Scientist: The target is 2-C-methyl-D-erythritol 4-phosphate cytidylyltransferase from Tissierellia: MTNKISVIITAAGSSSRMKSNINKLFLKVDENDTVIEKTLKAFIGFDNIVEIILVTKKEFFDKFLKIKKSLPLNIKLVEGGNSREVSTFNGLLAVCEQSQYVLCHDGARPLVSKDNILKVINELSNFDAVITAVKAKDTMKLVTEKNEVIKTLDRRFLYNVQTPQAFKKELILKAYKKYFENSFFVTDDSSVVEDFTKVIKVVEGDYSNIKVTTQEDIVYIREILKRGAI

The starting design is an 80-residue minibinder: MNWKELILEALRKNGLSEDTLAFLRNEKNLERVFAQGGVEKVFLELFKDLGIEESSEEYQKLKKEMAEFVKEAKEKLAKQ

The predicted pose of the binder on its target:
């Protein structure tokens, strides 16, 4: 693969919520690694990844500088903003000239597999936008604003979105420019690009690829890693 | 060259298209970007790509001008 990729890892949270917990990223998941170290190590060994842009809050830069020194990765620290969307945009502005593609990943997803990353990268040969997702396991209902059931949705076509998500650089930049013009709220990077590409390709991820948001998530990850399943 | 033009030059050097540069040249778009936080640090790092040393008087002047713009942008956003 000859196309160059910049990885944007978001570890900034939203300052408007005051519940963002970047500190959980520094909790150990095994003898050697914290959550964020495990996440970063998943990206070791990809020749076409030319840099990792780690978007985080200024007060954590010293901790991340120590991690940067310990890893064989080209890590660039960037200050995040007040939302995930702003943090991604700040990362996009720091992407080097060489890169044609951007891969966005949550810093709080330490169990992403190298196989998943490779599959996402490989689909960029055919698609300008690729996301990781897993099939919904639970029955889902469409409801009114008054919480009244309209109908049961066909679960065969419903997916829970994860990261990594990868995009042609100019596509995601074009989409985020429109986002800033309209000043509306979005939930993930792929929703921002929906109006700018004909196809968003899904790569099936793993149910173990959870986002760490609670202490219980750390316990789960520790158990997965002890069993050697990842 | 003022700080806005220096930012655009640094971004061009990082490979952003003229279309993206035109977006940021629009002052309302730039205000919205700055008001939502963190981007000034990205731009200060980019000044190094133009050879502007952090210890220089030029860097300190640019930092001050950006900070004033950020303050004004946040005030305008709060009125909306």
């Amino acid at each position: 693969m000859t196309n160059k990729i910049s990885v944007i890892i978001t570890a900034a949270g939203s300052s408007s919520r005051m519940k963002s917990n970047i500190n959980k990223l520094f909790l150990k998941v095994d003898e050697n690694d914290t959550v964020i170290e495990k996440t970063l190590k998943a990206f070791i060994g990809f020749d076409n990844i030319v840099e990792i842009i780690l978007v985080t809050k200024k007060e954590f830069f010293d901790k991340f500088l120590k991690i940067k020194k310990s890893l064989p990765l080209n890590i660039k620290l960037v200050e995040g903003g007040n939302s995930r969307e702003v943090s991604t945009f700040n990362g996009l502005l720091a992407v080097c000239e060489q890169s044609q593609y951007v891969l966005c990943h949550d810093g709080a997803r330490p169990l992403v597999s190298k196989d998943n990353i490779l599959k996402v990268i490989n689909e960029l040969s055919n698609f300008d936008a690729v996301i990781t997702a897993v099939k919904a396991k639970d029955t889902m209902k469409l409801v009114t604003e008054k919480n009244e059931v309209i109908k049961t949705l066909d679960r065969r076509f419903l997916y829970n979105v994860q990261t990594p998500q990868a995009f042609k650089k100019e596509l995601i930049l074009k989409a985020y420019k429109k986002y800033f013009e309209n000043s509306f709220f979005v939930t993930d990077d792929s929703s921002v690009v929906e109006d700018f590409t004909k196809v968003i390709k899904v790569v099936e991820g793993d149910y173990s690829n959870i986002k760490v948001t609670t202490q219980e998530d750390i316990v789960y990850i520790r158990e997965i890693l002890k069993r050697g399943a990842i | 060259m003022n700080w806005k033009e220096l930012i655009l030059e640094a971004l061009r050097k990082n490979g952003l298209s003229e279309d993206t540069l035109a977006f940021l040249r629009n002052e309302k778009n730039l205000e919205r970007v700055f008001a939502q936080g963190g981007v000034e640090k990205v731009f200060l790092e980019l000044f190094k790509d133009l050879g502007i040393e952090e210890s220089s008087e030029e860097y300190q002047k640019l930092k001050k001008e950006m900070a004033e713009f950020v303050k004004e942008a946040k005030e305008k956003l709060a009125k909306q």

What is the site like?

Colleague: The target offers a hydrophobic helical surface, including Phe89, Leu93, Leu173 and Phe180, bordered by Glu170, Lys177 and Glu181. The site also takes in loops around Asn82 and Val95, and a strand carrying Val78 and Glu79 near Lys58 and Phe61. All structures and outcomes here are computed, not measured.

Scientist: Take Ser17Asp, in a binder loop. What does the serine touch, and do you estimate that the substitution strengthens, weakens or preserves binding?

Colleague: The starting design cannot be placed reliably on the target, so its contacts are unknown. Binding is roughly preserved, by this estimate. The variant's placement is also uncertain, and Ser17 stays.

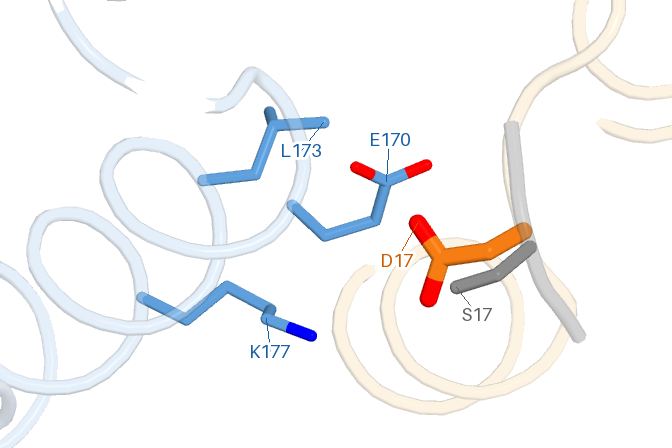
Ser17Asp, with the old side chain in gray, the new one in orange, and target residues Glu170, Leu173 and Lys177 in blue. Only one of the repeated predictions is pictured each time, with dashes for its possible hydrogen bonds; the text goes by what most predictions agree on, which may be fewer bonds.

Scientist: Rate Gly38Tyr, at another binder loop position with no known partners.

Colleague: Harmful, most likely. There is still no dependable binding arrangement. The loop may need glycine's flexibility or small size, but no contacts are available to support that.

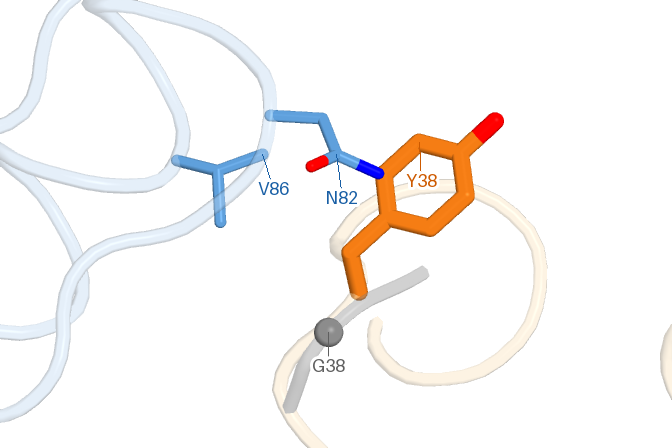
Gly38Tyr near target Asn82 and Val86, with the old binder laid onto the new pose.

Scientist: Arg32, in the binder's third helix, has no assigned contacts either. Describe the predicted consequence of Arg32Trp.

Colleague: Decline. A flexible, charged side chain becomes a bulky aromatic one, but with neither design settled on the target, the cause is unclear. The starting design remains the best so far.

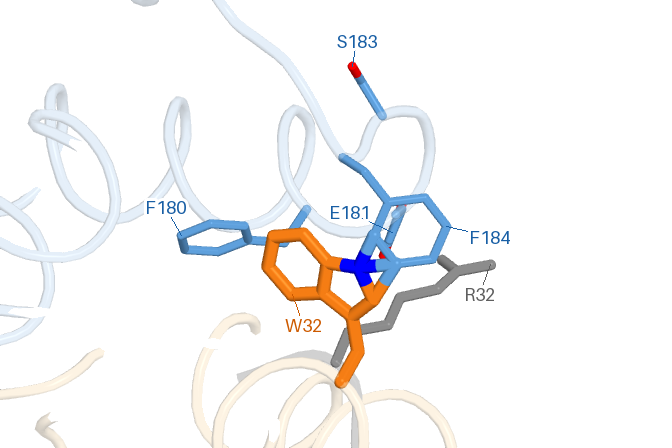
Arg32Trp with target Phe180, Glu181, Ser183 and Phe184.

Scientist: The partners of Glu45, in the binder's fourth helix, are likewise unknown. Should I expect Glu45Gln to leave binding intact, or change it?

Colleague: Expect a change for the better. The binder now takes a defined position, although Gln45 makes no consistent contact with the target, so contacts don't explain the gain. Glutamine keeps glutamate's shape without its charge, which might ease repulsion from the site's acidic residues. This becomes the best design so far.

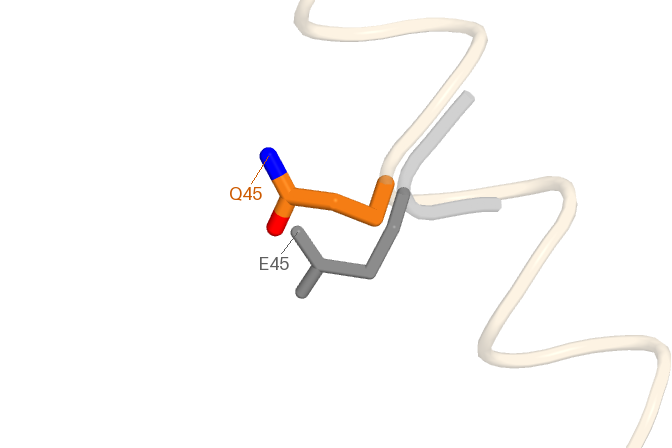
Glu45Gln, with no target residue close enough to be drawn.

Scientist: In that design, Phe23 of the second helix rests against target Lys177, Phe180 and Glu181. Does Phe23Ser do anything to binding at all?

Colleague: Yes, it greatly weakens predicted binding, and the binder loses its defined position. Serine is small and polar, so it probably cannot replace the ring's coverage of target Phe180 and the neighboring side chains. Phe23 stays.

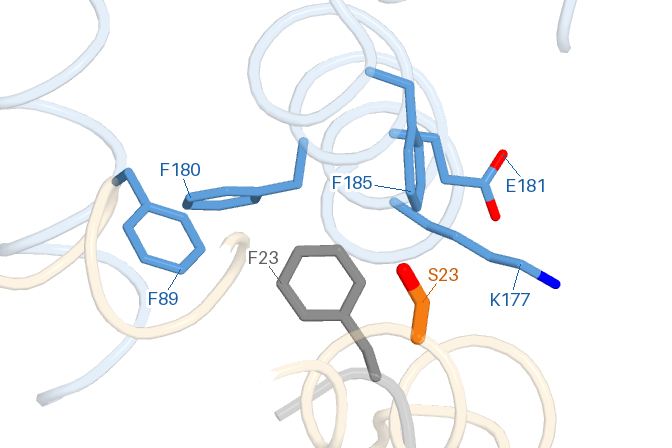
Phe23Ser among target Phe89, Lys177, Phe180, Glu181 and Phe185.

Scientist: On the same binder helix, Thr20 hydrogen-bonds to target Lys177. What is your best estimate for Thr20Ala?

Colleague: Much weaker binding, by this estimate, with no reliable placement. Alanine lacks the hydroxyl, which suggests that this hydrogen bond helps anchor the helix. The threonine is kept.

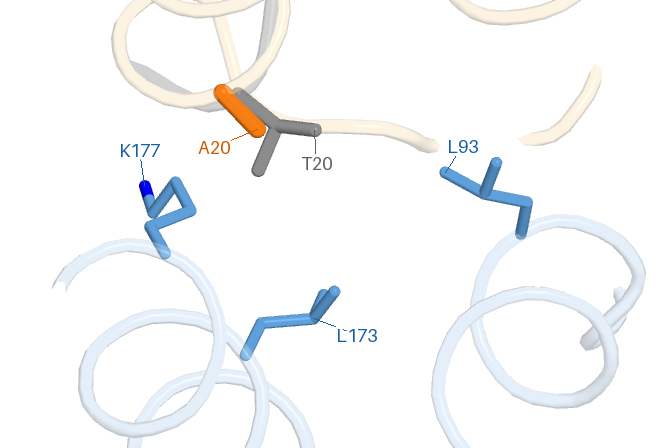
Thr20Ala laid onto the earlier design's pose, beside target Leu93, Leu173 and Lys177.

Scientist: Leu16, in a binder loop, only grazes target Leu93. Rate Leu16Val.

Colleague: Very harmful, most likely. The variant no longer docks convincingly. Valine is shorter and branches next to the backbone, so it may fall short of the target or strain the loop. It is not carried forward.

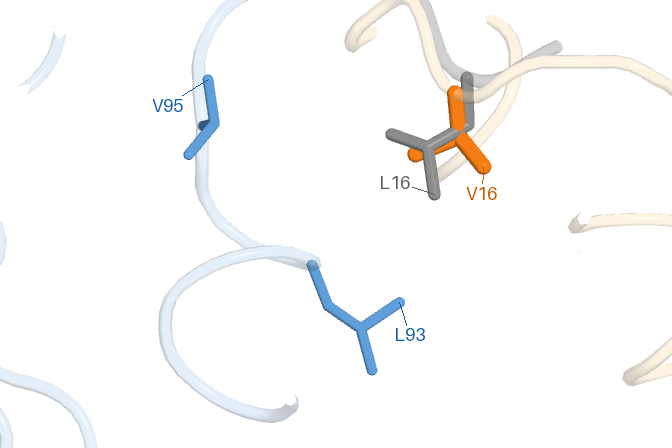
Leu16Val beside target Leu93 and Val95.

Scientist: Starting from that same leucine and its faint contact, how would you sum up Leu16Lys?

Colleague: Improvement, and a large one in the prediction. Lys16 lies against target Leu93 and Leu173 and hydrogen-bonds to the backbone of Leu93 and Val95. Its carbon chain probably supplies hydrophobic contact while its amine reaches carbonyls exposed at the end of the target helix. Binder Phe43 loses its contact with Leu93, apparently an affordable cost. The best design so far now carries Glu45Gln+Leu16Lys.

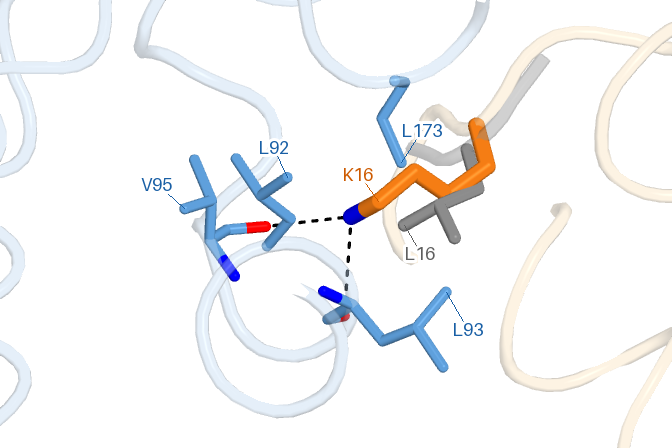
Leu16Lys with target Leu92, Leu93, Val95 and Leu173.

Scientist: Asn14, in the binder's first helix, hydrogen-bonds to the backbone of target Val95, and its own backbone bonds to that of Glu97. Should I expect Asn14Arg to leave binding intact?

Colleague: Expect a change, much for the worse. The complex becomes uncertain. Asparagine's short amide seems suited to a place where the two backbones come close, while arginine is probably too long to reproduce that geometry. Asn14 stays.

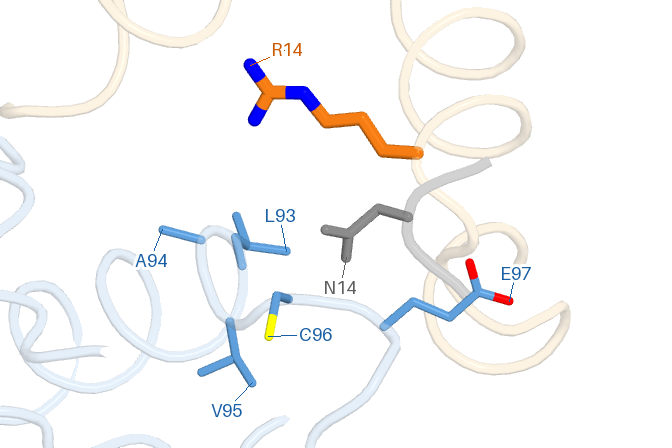
Asn14Arg alongside the target stretch from Leu93 to Glu97.

Scientist: Binder Lys16 has those backbone bonds to target Leu93 and Val95, plus its leucine contacts. Does Lys16Arg do anything at all?

Colleague: Yes, it sharply weakens modelled binding and leaves no trustworthy pose. Positive charge alone is apparently not enough. Arginine's broad, flat tip may not fit where lysine's compact amine does, while leucine and valine offer no side-chain donor at all. Lys16 is retained.

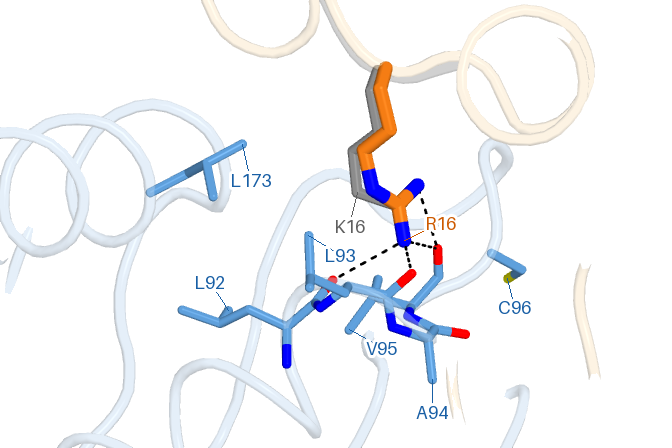
Lys16Arg with target Leu92 through Cys96 and Leu173.

Scientist: Binder Gly38 now sits at the edge of contact with target Glu79, Gly80 and Asn90. Would you estimate that Gly38Leu strengthens, weakens or preserves binding?

Colleague: Weakens it greatly, by this estimate, and the binder's position becomes unclear. Since tyrosine also does worse here, I infer that there is little room for a side chain, or that the turn needs backbone angles that favor glycine. Gly38 stays.

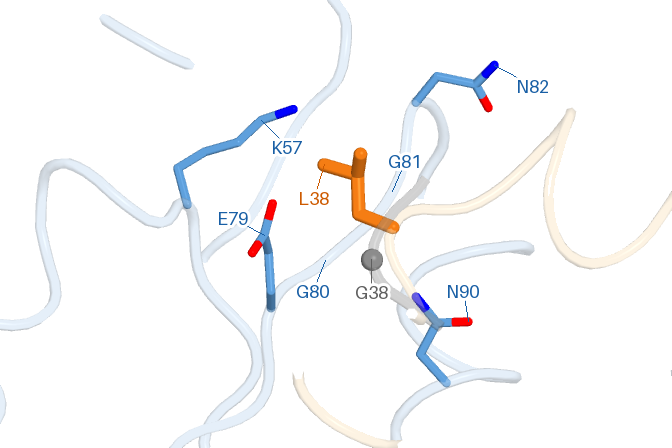
Gly38Leu laid onto the earlier design's pose, near target Lys57, Glu79 through Asn82, and Asn90.

Scientist: Gln36, in the binder's third helix, lies against target Asn82 and Val86 and shares a backbone-to-backbone hydrogen bond with Asn82. Rate Gln36Asn.

Colleague: Very harmful, most likely. Asn36 keeps those contacts and even adds a hydrogen bond to Asn82, but other contacts change. Binder Val33 leaves target Phe180, and binder Lys41 loses its salt bridge to target Glu79. In return, Lys41 moves away from target Lys58, and binder Phe43 regains target Leu93. The shorter side chain may pull the binder into a poorer overall fit, so Gln36 stays.

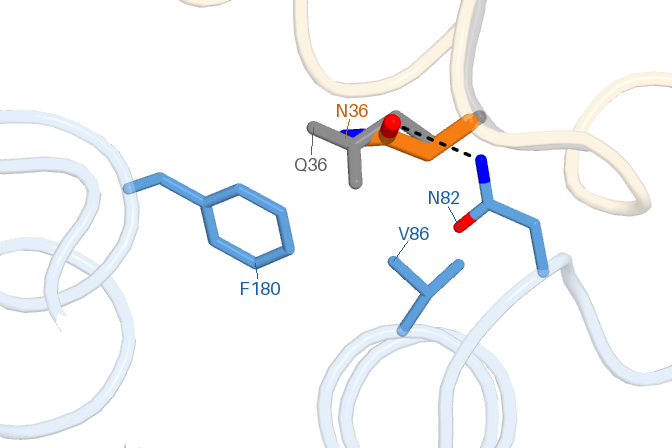
Gln36Asn with target Asn82, Val86 and Phe180.

Scientist: Asp19, in the binder's second helix, forms a salt bridge with target Lys177. Describe the consequence of Asp19Glu briefly.

Colleague: A steep predicted decline. Glu19 hardly contacts Lys177, and binder Gln36 no longer packs against target Asn82. The charge is unchanged, so the extra methylene probably puts the carboxylate in the wrong place. The aspartate is kept.

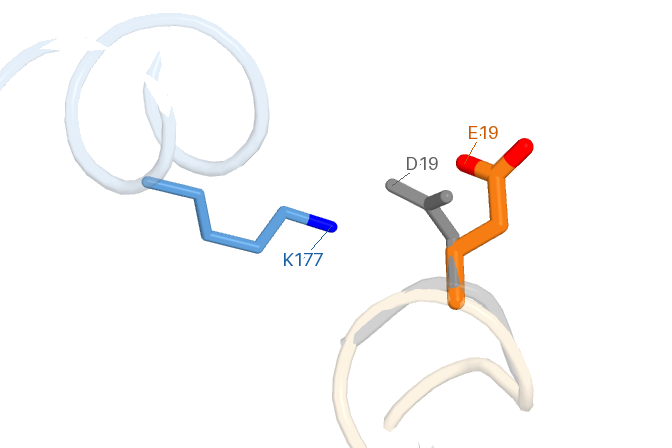
Asp19Glu beside target Lys177.

Scientist: In the best design so far, loop residue Ser17 hydrogen-bonds to target Glu170. Should I expect Ser17Asn to leave binding intact, or change it?

Colleague: Expect a change for the worse. Asn17 still bonds to Glu170, so the contacts don't account for the loss. Serine may simply suit the docked loop better, and it stays. The neutral result for aspartate comes from a design with no settled pose, so it says little about this contact.

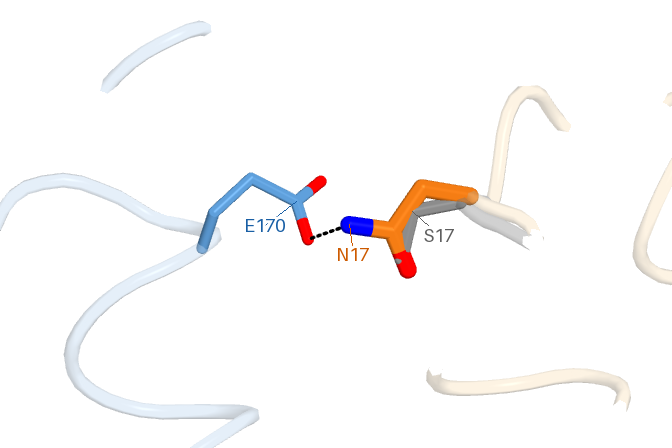
Ser17Asn beside target Glu170.

Scientist: Lys41, in the binder's fourth helix, lies against target Glu79 and forms a salt bridge with it, close to the positive charge of target Lys58. Does Lys41Tyr do anything to binding?

Colleague: Yes, it greatly strengthens predicted binding. Tyr41 nestles against target Phe61, Val78 and Glu79. Broader packing by the ring and relief of the repulsion from Lys58 plausibly outweigh the lost salt bridge, though their shares cannot be separated. The substitution joins the best design so far.

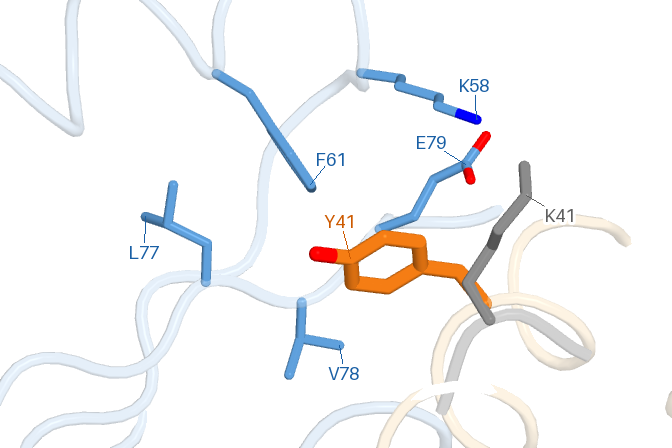
Lys41Tyr with target Lys58, Phe61, Leu77, Val78 and Glu79.

Scientist: Val39, on that same binder helix, rests on target Asn90. What is your best estimate for Val39Met?

Colleague: Much weaker binding, by this estimate. Met39 reaches target Phe89 and Leu93 as well as Asn90, and binder Phe23 also picks up Phe89. However, binder Val42 loses target Leu93 and Ala94, and binder Asn14 loses its backbone bond to target Glu97. The longer side chain may act as a wedge, gaining contacts while lifting other residues away. Val39 stays.

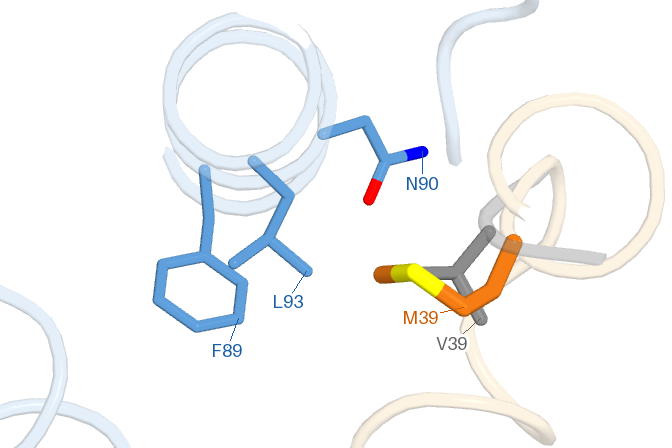
Val39Met with target Phe89, Asn90 and Leu93.

Scientist: Which design is best overall?

Colleague: The one carrying Leu16Lys+Lys41Tyr+Glu45Gln. It has a confidently modelled interface and is predicted to bind far better than the start. Its sequence is: MNWKELILEALRKNGKSEDTLAFLRNEKNLERVFAQGGVEYVFLQLFKDLGIEESSEEYQKLKKEMAEFVKEAKEKLAKQ

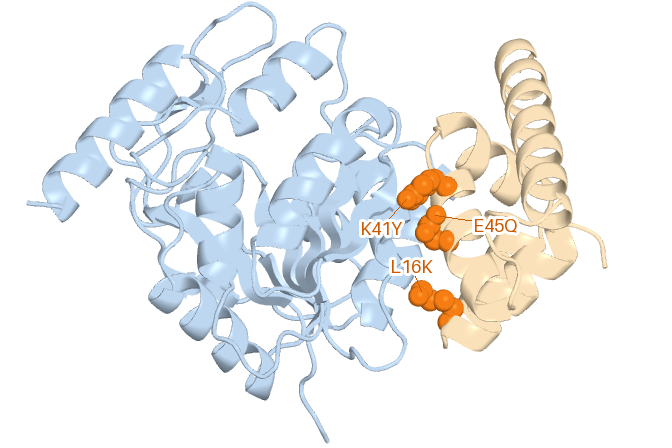
The whole final complex, with the target in pale blue, the binder in pale orange, and the side chains changed by Leu16Lys+Lys41Tyr+Glu45Gln as orange spheres.

Scientist: So what does this target want from a binder?

Colleague: The predictions favor polar side chains of just the right reach. On the binder, that means Asn14 and Lys16 bonding to the target backbone around Val95, Ser17 near target Glu170, Asp19 and Thr20 holding target Lys177, and Gln36 against target Asn82 and Val86.

They also favor aromatic rings at binder positions 23 and 41, with phenylalanine on target Phe180 and tyrosine on target Phe61 and the adjacent strand. Binder Arg32 and Val33 add packing on Phe180, while the compact Val39 and Val42 cover the target helix from Asn90 to Ala94. Binder position 38 does best as glycine, and position 45 prefers neutral glutamine to glutamate even without a steady contact.

The predictions argue against adding bulk at binder positions 14, 32, 38 or 39, and against removing the hydroxyl at 20 or the ring at 23. Conservative substitutions deserve caution too: Lys16Arg, Asp19Glu and Gln36Asn each keep the charge or functional group, yet each greatly weakens predicted binding. At this site, length and shape appear to matter as much as chemical type.